The target is a bacterial antibiotic biosynthesis monooxygenase. Its site is a largely hydrophobic surface where a helical stretch meets a proline-containing loop and nearby strand residues.

Target sequence: MLDDSTIVVIRYTALPDRVEEATAALAELIAIVVREEEDCIGITMHAALDDPAQILLWEEWTSREAYQGPHMQTPHLRAFIDRAAERFAGPPEITFWARTAEAMPE

Starting binder, a 124-residue nanobody: QVQLQESGGGLVQAGGSLRLSCATSTHLSNINIMAWFRQAPGKEREFVAVLLNGYDLTDYANSVKNRFTISRDNAKNTVYLQMNSLKPEDTAVYYCAATEYWYLATEPEKYDNWGQGTQVTVSS

Numbering is sequential along each chain, not by an antibody scheme. All structures are models, and computation rather than experiment decides whether a swap helps, harms or maintains binding.

Initially, binder Y55 in CDR2 hydrogen-bonds to target Y12 and lies against target M72, I81, P92 and I94. Binder L57 meets target R78, and N32 in CDR1 meets target P91. In CDR3, W102 covers target A84, A85, F88, G90 and P91. Each variant is built on and compared with the template, the best design so far, and its swaps carry forward only if predicted binding improves.

## Variant 1

Binding after Y55M/W102L/Y103I is predicted to deteriorate. The binder loses three aromatic side chains and can no longer be placed reliably. Methionine cannot reproduce the hydroxyl's bond to target Y12, and leucine offers the target loop less surface than tryptophan. These losses plausibly matter more than that of binder Y103, which only grazes target D82.

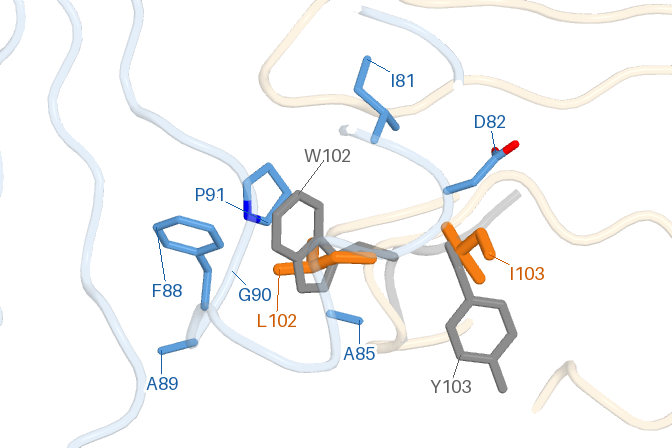
W102L/Y103I overlaid on the template's pose near target D82, A85 and P91, with old side chains gray, new ones orange and target residues blue. In every panel, a dashed line is a polar contact in that particular model; the discussion ignores those that don't recur across predictions.

## Variant 2

The predicted consequence of G54I/L57E/W102F is weaker binding. Although glutamate at binder position 57 could in principle pair with target R78, no dependable complex emerges. Added bulk beside target P91, P92 and I94, and a smaller ring at binder position 102, may both contribute.

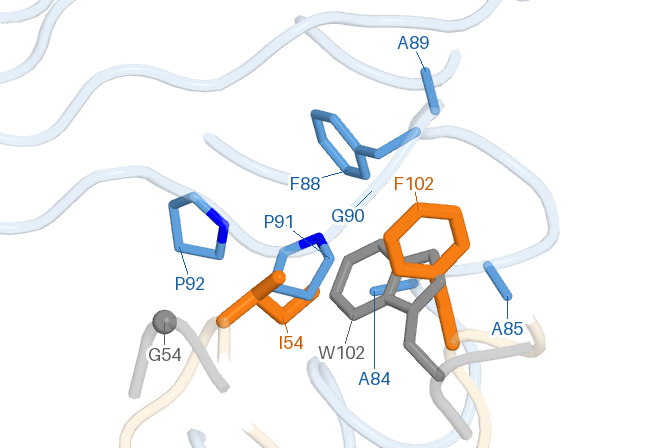
W102F/G54I superimposed on the template's pose beside target A84, F88, P91 and P92.

## Variant 3

Y55W/D56G/L57F, placed in the template, shifts predicted binding very favorably. Binder W55 keeps the hydrogen bond to target Y12 and the contacts with I81 and P92, while trading target M72 and I94 for packing against Y12, A84 and P91. Where leucine reached only target R78, binder F57 also spans target M72, L77 and I81. Binder G56 brushes target Q68 and M72, whereas aspartate had no lasting partner.

Elsewhere, binder D59 gains a salt bridge to target R78, binder W102 and Y103 gain target A89 and A85 respectively, and binder N32 leaves target P91. The larger rings probably fill the hydrophobic surface better, perhaps helped by glycine's flexibility. All three swaps enter the template, and their contributions cannot be separated.

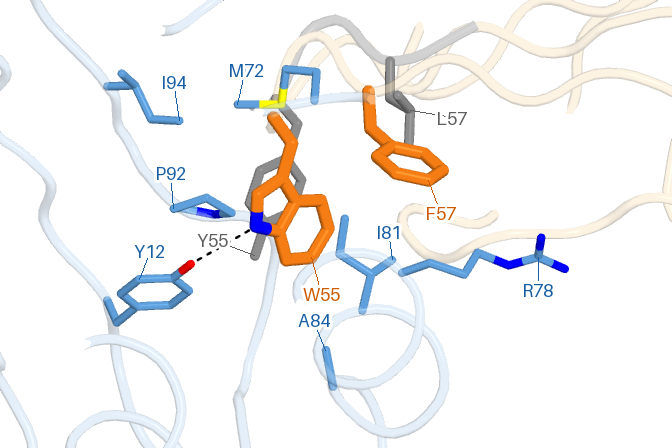
Y55W/L57F among target Y12, M72, R78, I81 and P92.

## Variant 4

Modelled binding after G54R/D59N/L104F deteriorates sharply, with no trustworthy binding geometry. In the template, binder D59 and L104 both engage target R78. Neutral asparagine cannot sustain the salt bridge, phenylalanine reshapes the neighboring contact, and arginine brings bulk and charge toward the target's prolines. Any of these could be responsible.

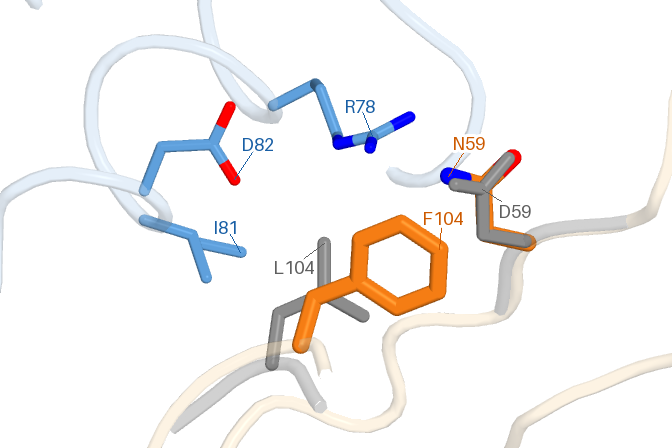
L104F/D59N laid onto the template's pose near target R78, I81 and D82.

## Variant 5

The expected consequence of G54N/G56D/F57L is much weaker binding. The binder's placement becomes uncertain. Two swaps restore starting residues, removing the ring that spans target M72, L77, R78 and I81, and CDR2 loses two glycines. Retaining binder W55 is evidently not enough in this setting.

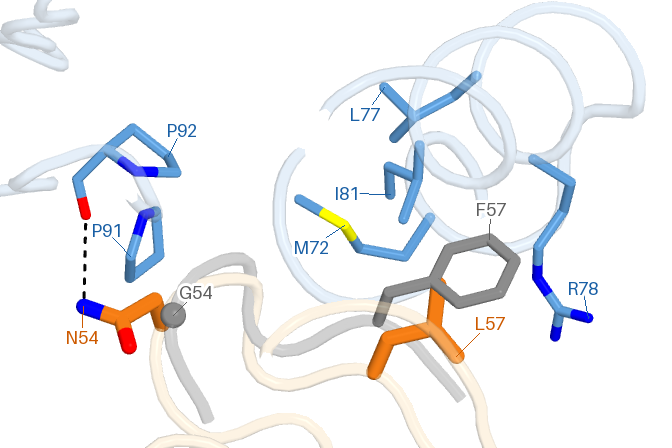
F57L/G54N with target M72, R78, I81 and P91.

## Variant 6

Introduced into the template, G54N/F57I shifts computed binding very unfavorably. Binder G56 stays this time, yet the complex remains poorly defined. Isoleucine is hydrophobic but lacks phenylalanine's broad face for the target's helical surface, and asparagine may fit poorly where glycine skims the target's prolines.

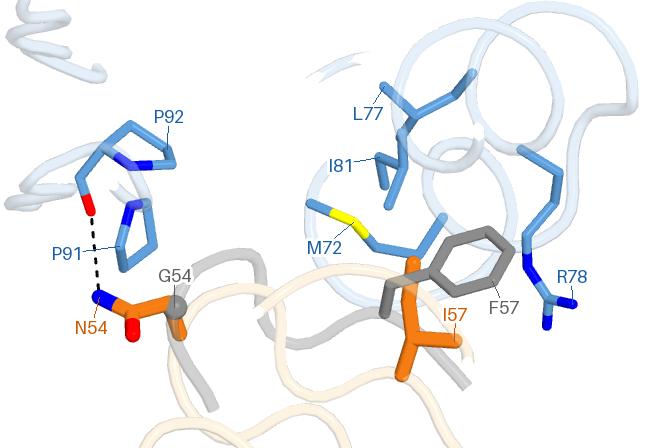
F57I/G54N beside target M72, L77, I81 and P92.

## Variant 7

Binding after G56Q/F57Q/Y103I is predicted to fall steeply. With no reliable model of the complex, the explanation rests on chemistry: glutamine at binder position 57 offers a polar amide to mostly nonpolar partners. The binder also gives up the flexibility of G56 and the tyrosine resting on target A85.

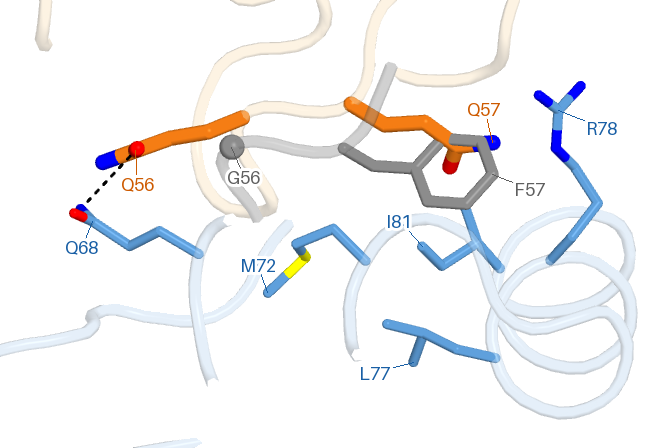
F57Q/G56Q near target Q68, M72, L77 and I81.

## Variant 8

The computed consequence of Y101L/A105V is stronger binding. Neither CDR3 position holds a persistent contact with the target before or after, and binder F57 even loses its contact with target L77. The contacts do not explain the gain, though an effect on loop shape is possible. Both swaps join the template.

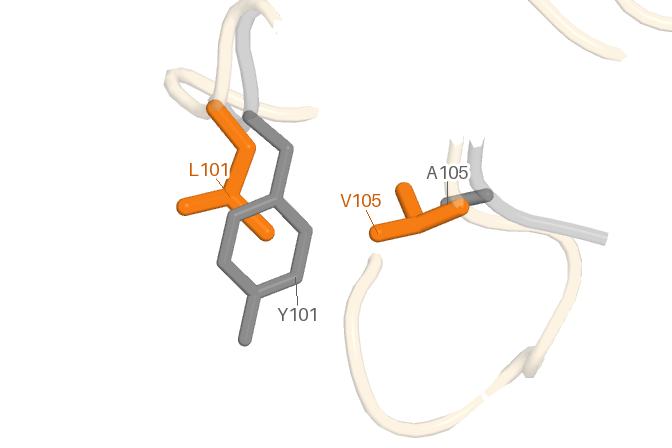
Y101L/A105V, with no target residue close enough to draw.

## Variant 9

G54E/F57I, placed in the template, moves predicted binding far downward. Locally the swaps look acceptable: binder E54 lies against target P91 and P92 and hydrogen-bonds to the backbone of target I94, while binder I57 retains target M72, R78 and I81.

However, the hydrogen bonds from binder W55 to target Y12 and from binder T58 to target Q73 disappear, as does the contact of binder L104 with target R78. The new contacts seem to come at the expense of the wider fit.

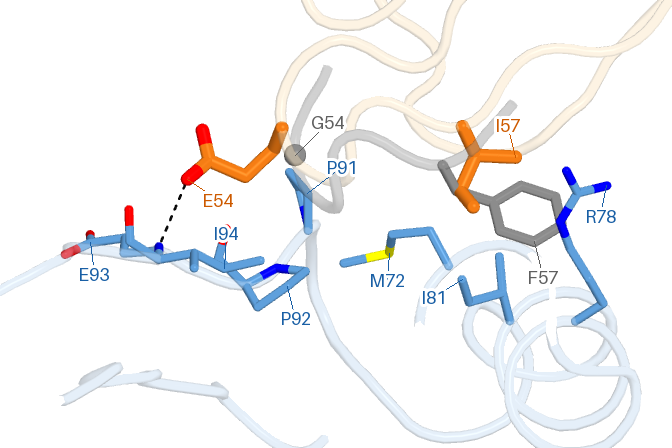
F57I/G54E with target M72, R78, I81, P91, P92 and I94.

## Variant 10

Computed binding after L52F/G54T/L104R deteriorates greatly. Binder T54 sits more firmly on target P91 and P92 than glycine did, but binder F52 loses leucine's faint touch on target I81. Binder R104 no longer meets target R78, possibly through charge repulsion. Binder W55 also loses its hydrogen bond to target Y12 and its contact with target A84.

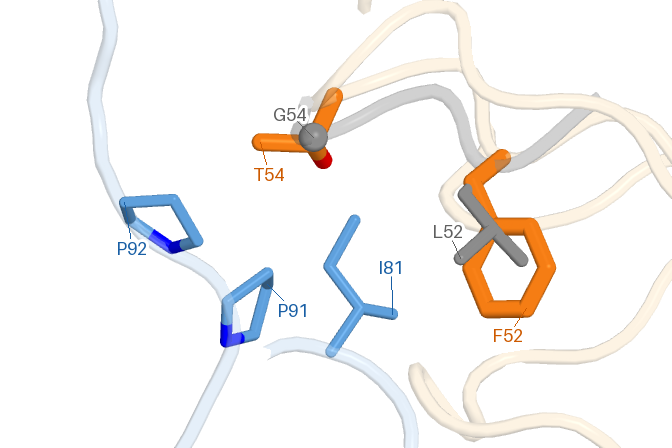
G54T/L52F near target I81, P91 and P92.

## Variant 11

The predicted consequence of G54Q/F57H/L104G is greatly weakened binding, without a convincing bound arrangement. Histidine keeps a ring at binder position 57 but is smaller and more polar, probably a poorer match for target M72 and I81. Glycine removes the side chain that met target R78, while glutamine adds one near the target's prolines.

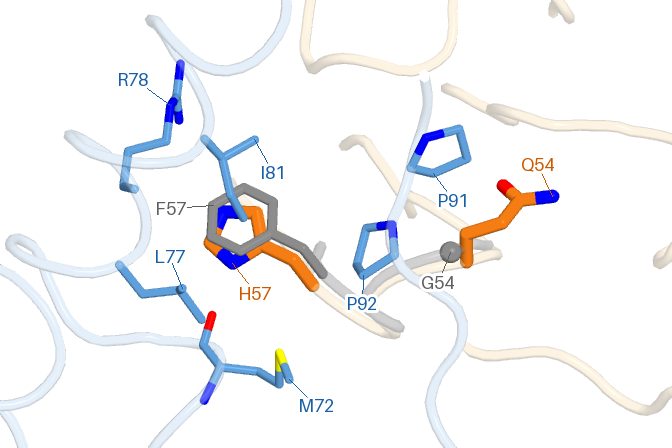
F57H/G54Q beside target M72, R78, I81 and P91.

## Variant 12

In the template, G54Y/F57L produces a large unfavorable shift in modelled binding. Binder Y54 settles against target P91 and P92, but binder L57 keeps only target R78 and I81, letting go of M72. Binder W55 picks up that methionine while losing target A84 and the bond to target Y12, and binder L104 leaves target R78. This pattern suggests that the tryptophan is displaced.

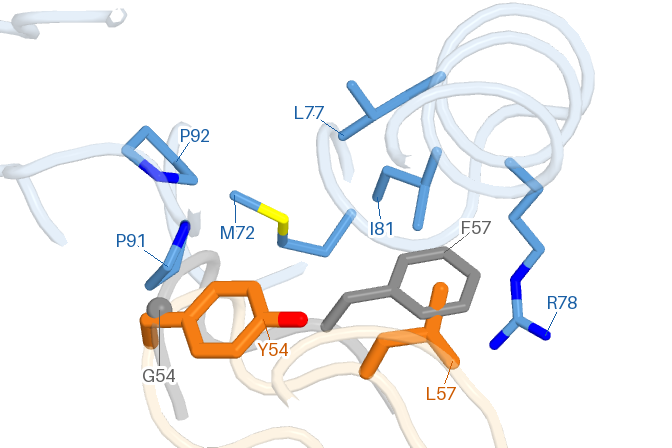
F57L/G54Y among target M72, R78, I81, P91 and P92.

## Variant 13

Binding after G54W/T58I is expected to deteriorate severely. Binder W54 rests on target P91, and binder D59 gains packing against target R78. Isoleucine, however, lacks the hydroxyl of binder T58: the hydrogen bond to target Q73 gives way to a glancing contact with target M72. Both W55 and F57 remain in the binder, so the lost bond, the lost glycine or both probably outweigh the added packing.

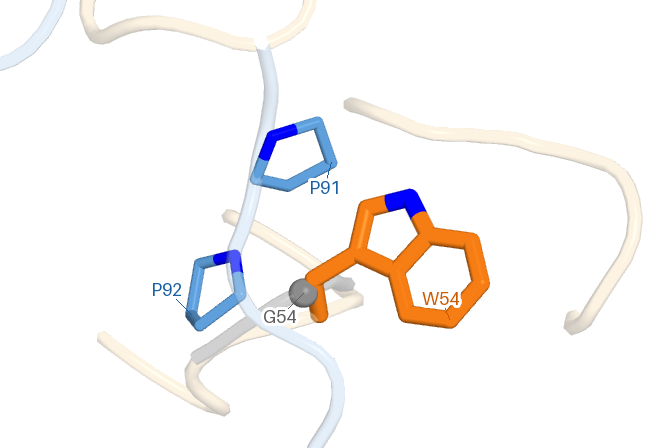
G54W next to target P91 and P92.

## Variant 14

The modelled consequence of G54P/W102F/L104M is far weaker binding. Binder F102 retains target A84, A85, G90 and P91 but misses F88 and A89, which the larger indole reached. Binder M104 preserves the contact with target R78. Binder P54 meets target P91 but constrains the backbone, which may explain why binder T58 loses its bond to target Q73.

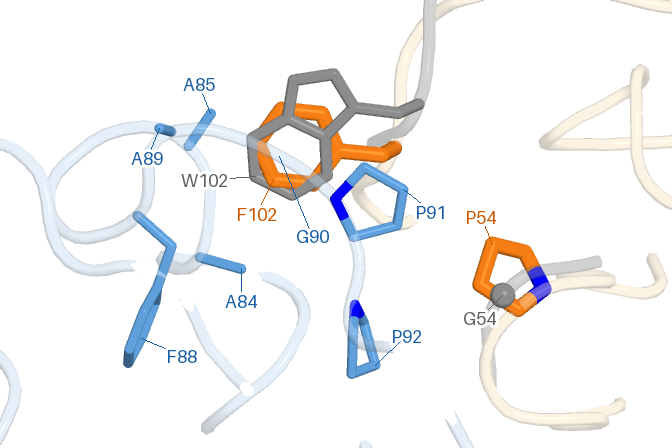
W102F/G54P against target A84, A85, F88, A89 and P91.

## Variant 15

M34L/W55Y/F57L, added to the template, shifts predicted binding strongly for the worse. Binder Y55 keeps target I81 and P92 and gains M72, but loses target A84 and the bond to Y12. Binder L57 retains only target R78, and binder position 34 stays outside the interface. Binder T58 gains a backbone hydrogen bond to target R78 as binder L104 loses that partner. The result is consistent with the larger CDR2 rings being valuable.

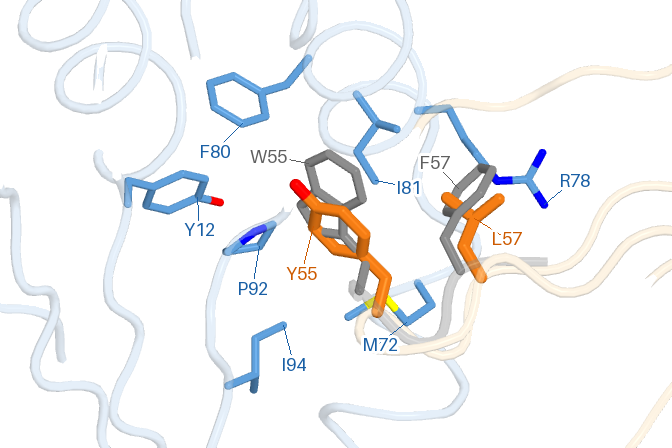
W55Y/F57L with target Y12, M72, R78, I81 and P92.

## Variant 16

Predicted binding after L52D/W102T/L104I drops heavily, and the binder finds no well-supported position. Threonine is probably too small to replace tryptophan across target A84, A85 and the F88 to P91 loop. Aspartate also puts a charge near hydrophobic target I81, and isoleucine alters the shape presented to target R78.

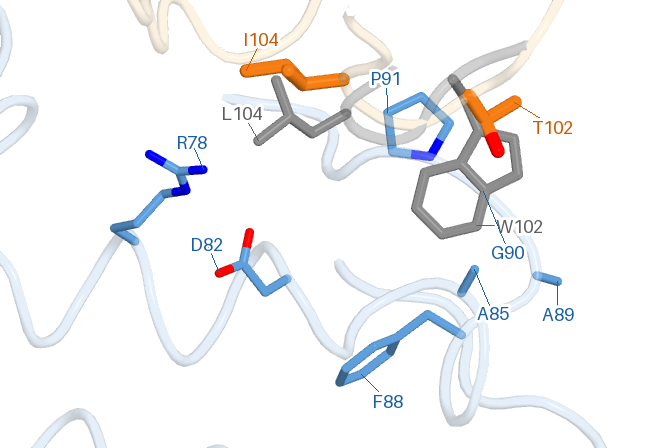
W102T/L104I overlaid on the template's pose near target R78, A85, F88 and P91.

## Variant 17

The expected consequence of I33A/N53T/T106S is strengthened binding. These binder positions, one in each CDR, make no sustained target contact in either form. Nevertheless, binder F57 regains target L77, and binder L104 extends to target I81. The swaps may let the contacting side chains settle more closely, though none can be credited individually. All three are carried forward.

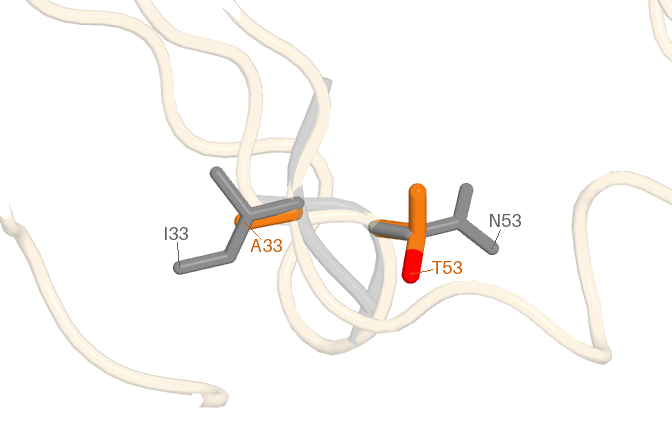
I33A/N53T, with no target residue near enough to appear.

## Variant 18

W55V/F57V/Y103F, placed in the template, shifts computed binding very unfavorably. No credible docking results. Valine cannot supply the indole's hydrogen bond to target Y12, and two short side chains are unlikely to cover the surface around target I81 as the rings do. Losing the hydroxyl of binder Y103, beside target A85, is chemically milder, but its effect is not isolated.

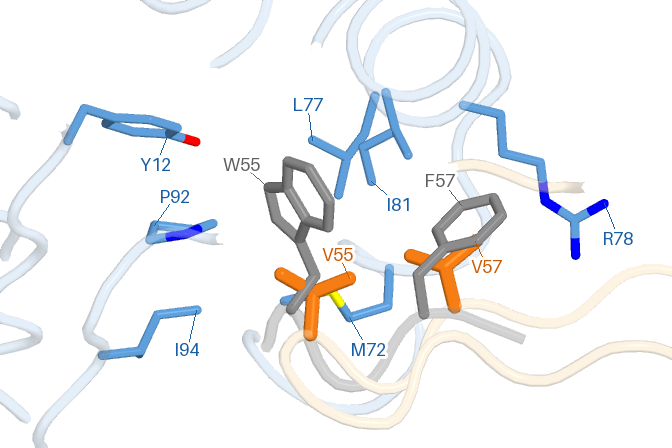
W55V/F57V among target Y12, M72, L77, I81 and P92.

## The resulting design

The best design is variant 17, which carries I33A/N53T/Y55W/D56G/L57F/Y101L/A105V/T106S. It is predicted to bind far better than the starting nanobody, and its interface is modelled with confidence.

Final sequence: QVQLQESGGGLVQAGGSLRLSCATSTHLSNINAMAWFRQAPGKEREFVAVLLTGWGFTDYANSVKNRFTISRDNAKNTVYLQMNSLKPEDTAVYYCAATELWYLVSEPEKYDNWGQGTQVTVSS

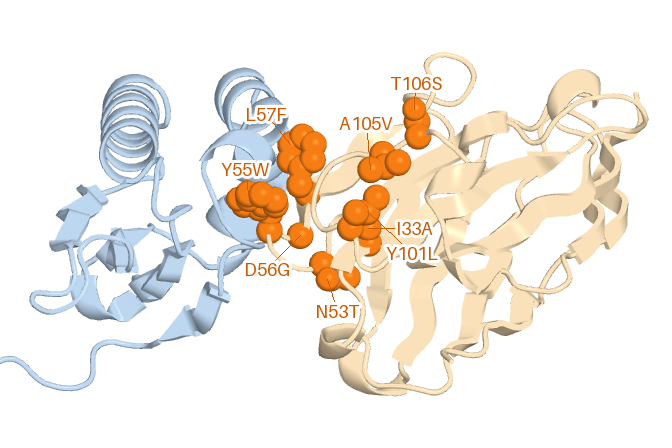
The whole final complex, with the target pale blue, the binder pale orange and side chains that differ from the start as orange spheres.

The predictions favor a binder built around three large aromatic side chains. Tryptophan at 55 hydrogen-bonds to target Y12 and contacts target I81, A84 and P92. Phenylalanine at 57 covers target M72, L77, R78 and I81. Tryptophan at 102 spreads over target A84, A85 and the F88 to P91 loop. Around them, the models favor a hydrogen-bonding threonine at 58 for target Q73, an acidic residue at 59 for target R78, tyrosine at 103 for target A85, and leucine at 104 for target R78 and I81.

The predictions disfavor shrinking the three aromatics, making them more polar, or putting positive charge beside target R78. They also favor keeping glycine at binder position 54: every variant replacing it fares worse, even when the new side chain adds contacts, although each carries other swaps too. With this core in place, the computed gains come from modest swaps in loop residues outside the interface, leaving the contacting side chains intact.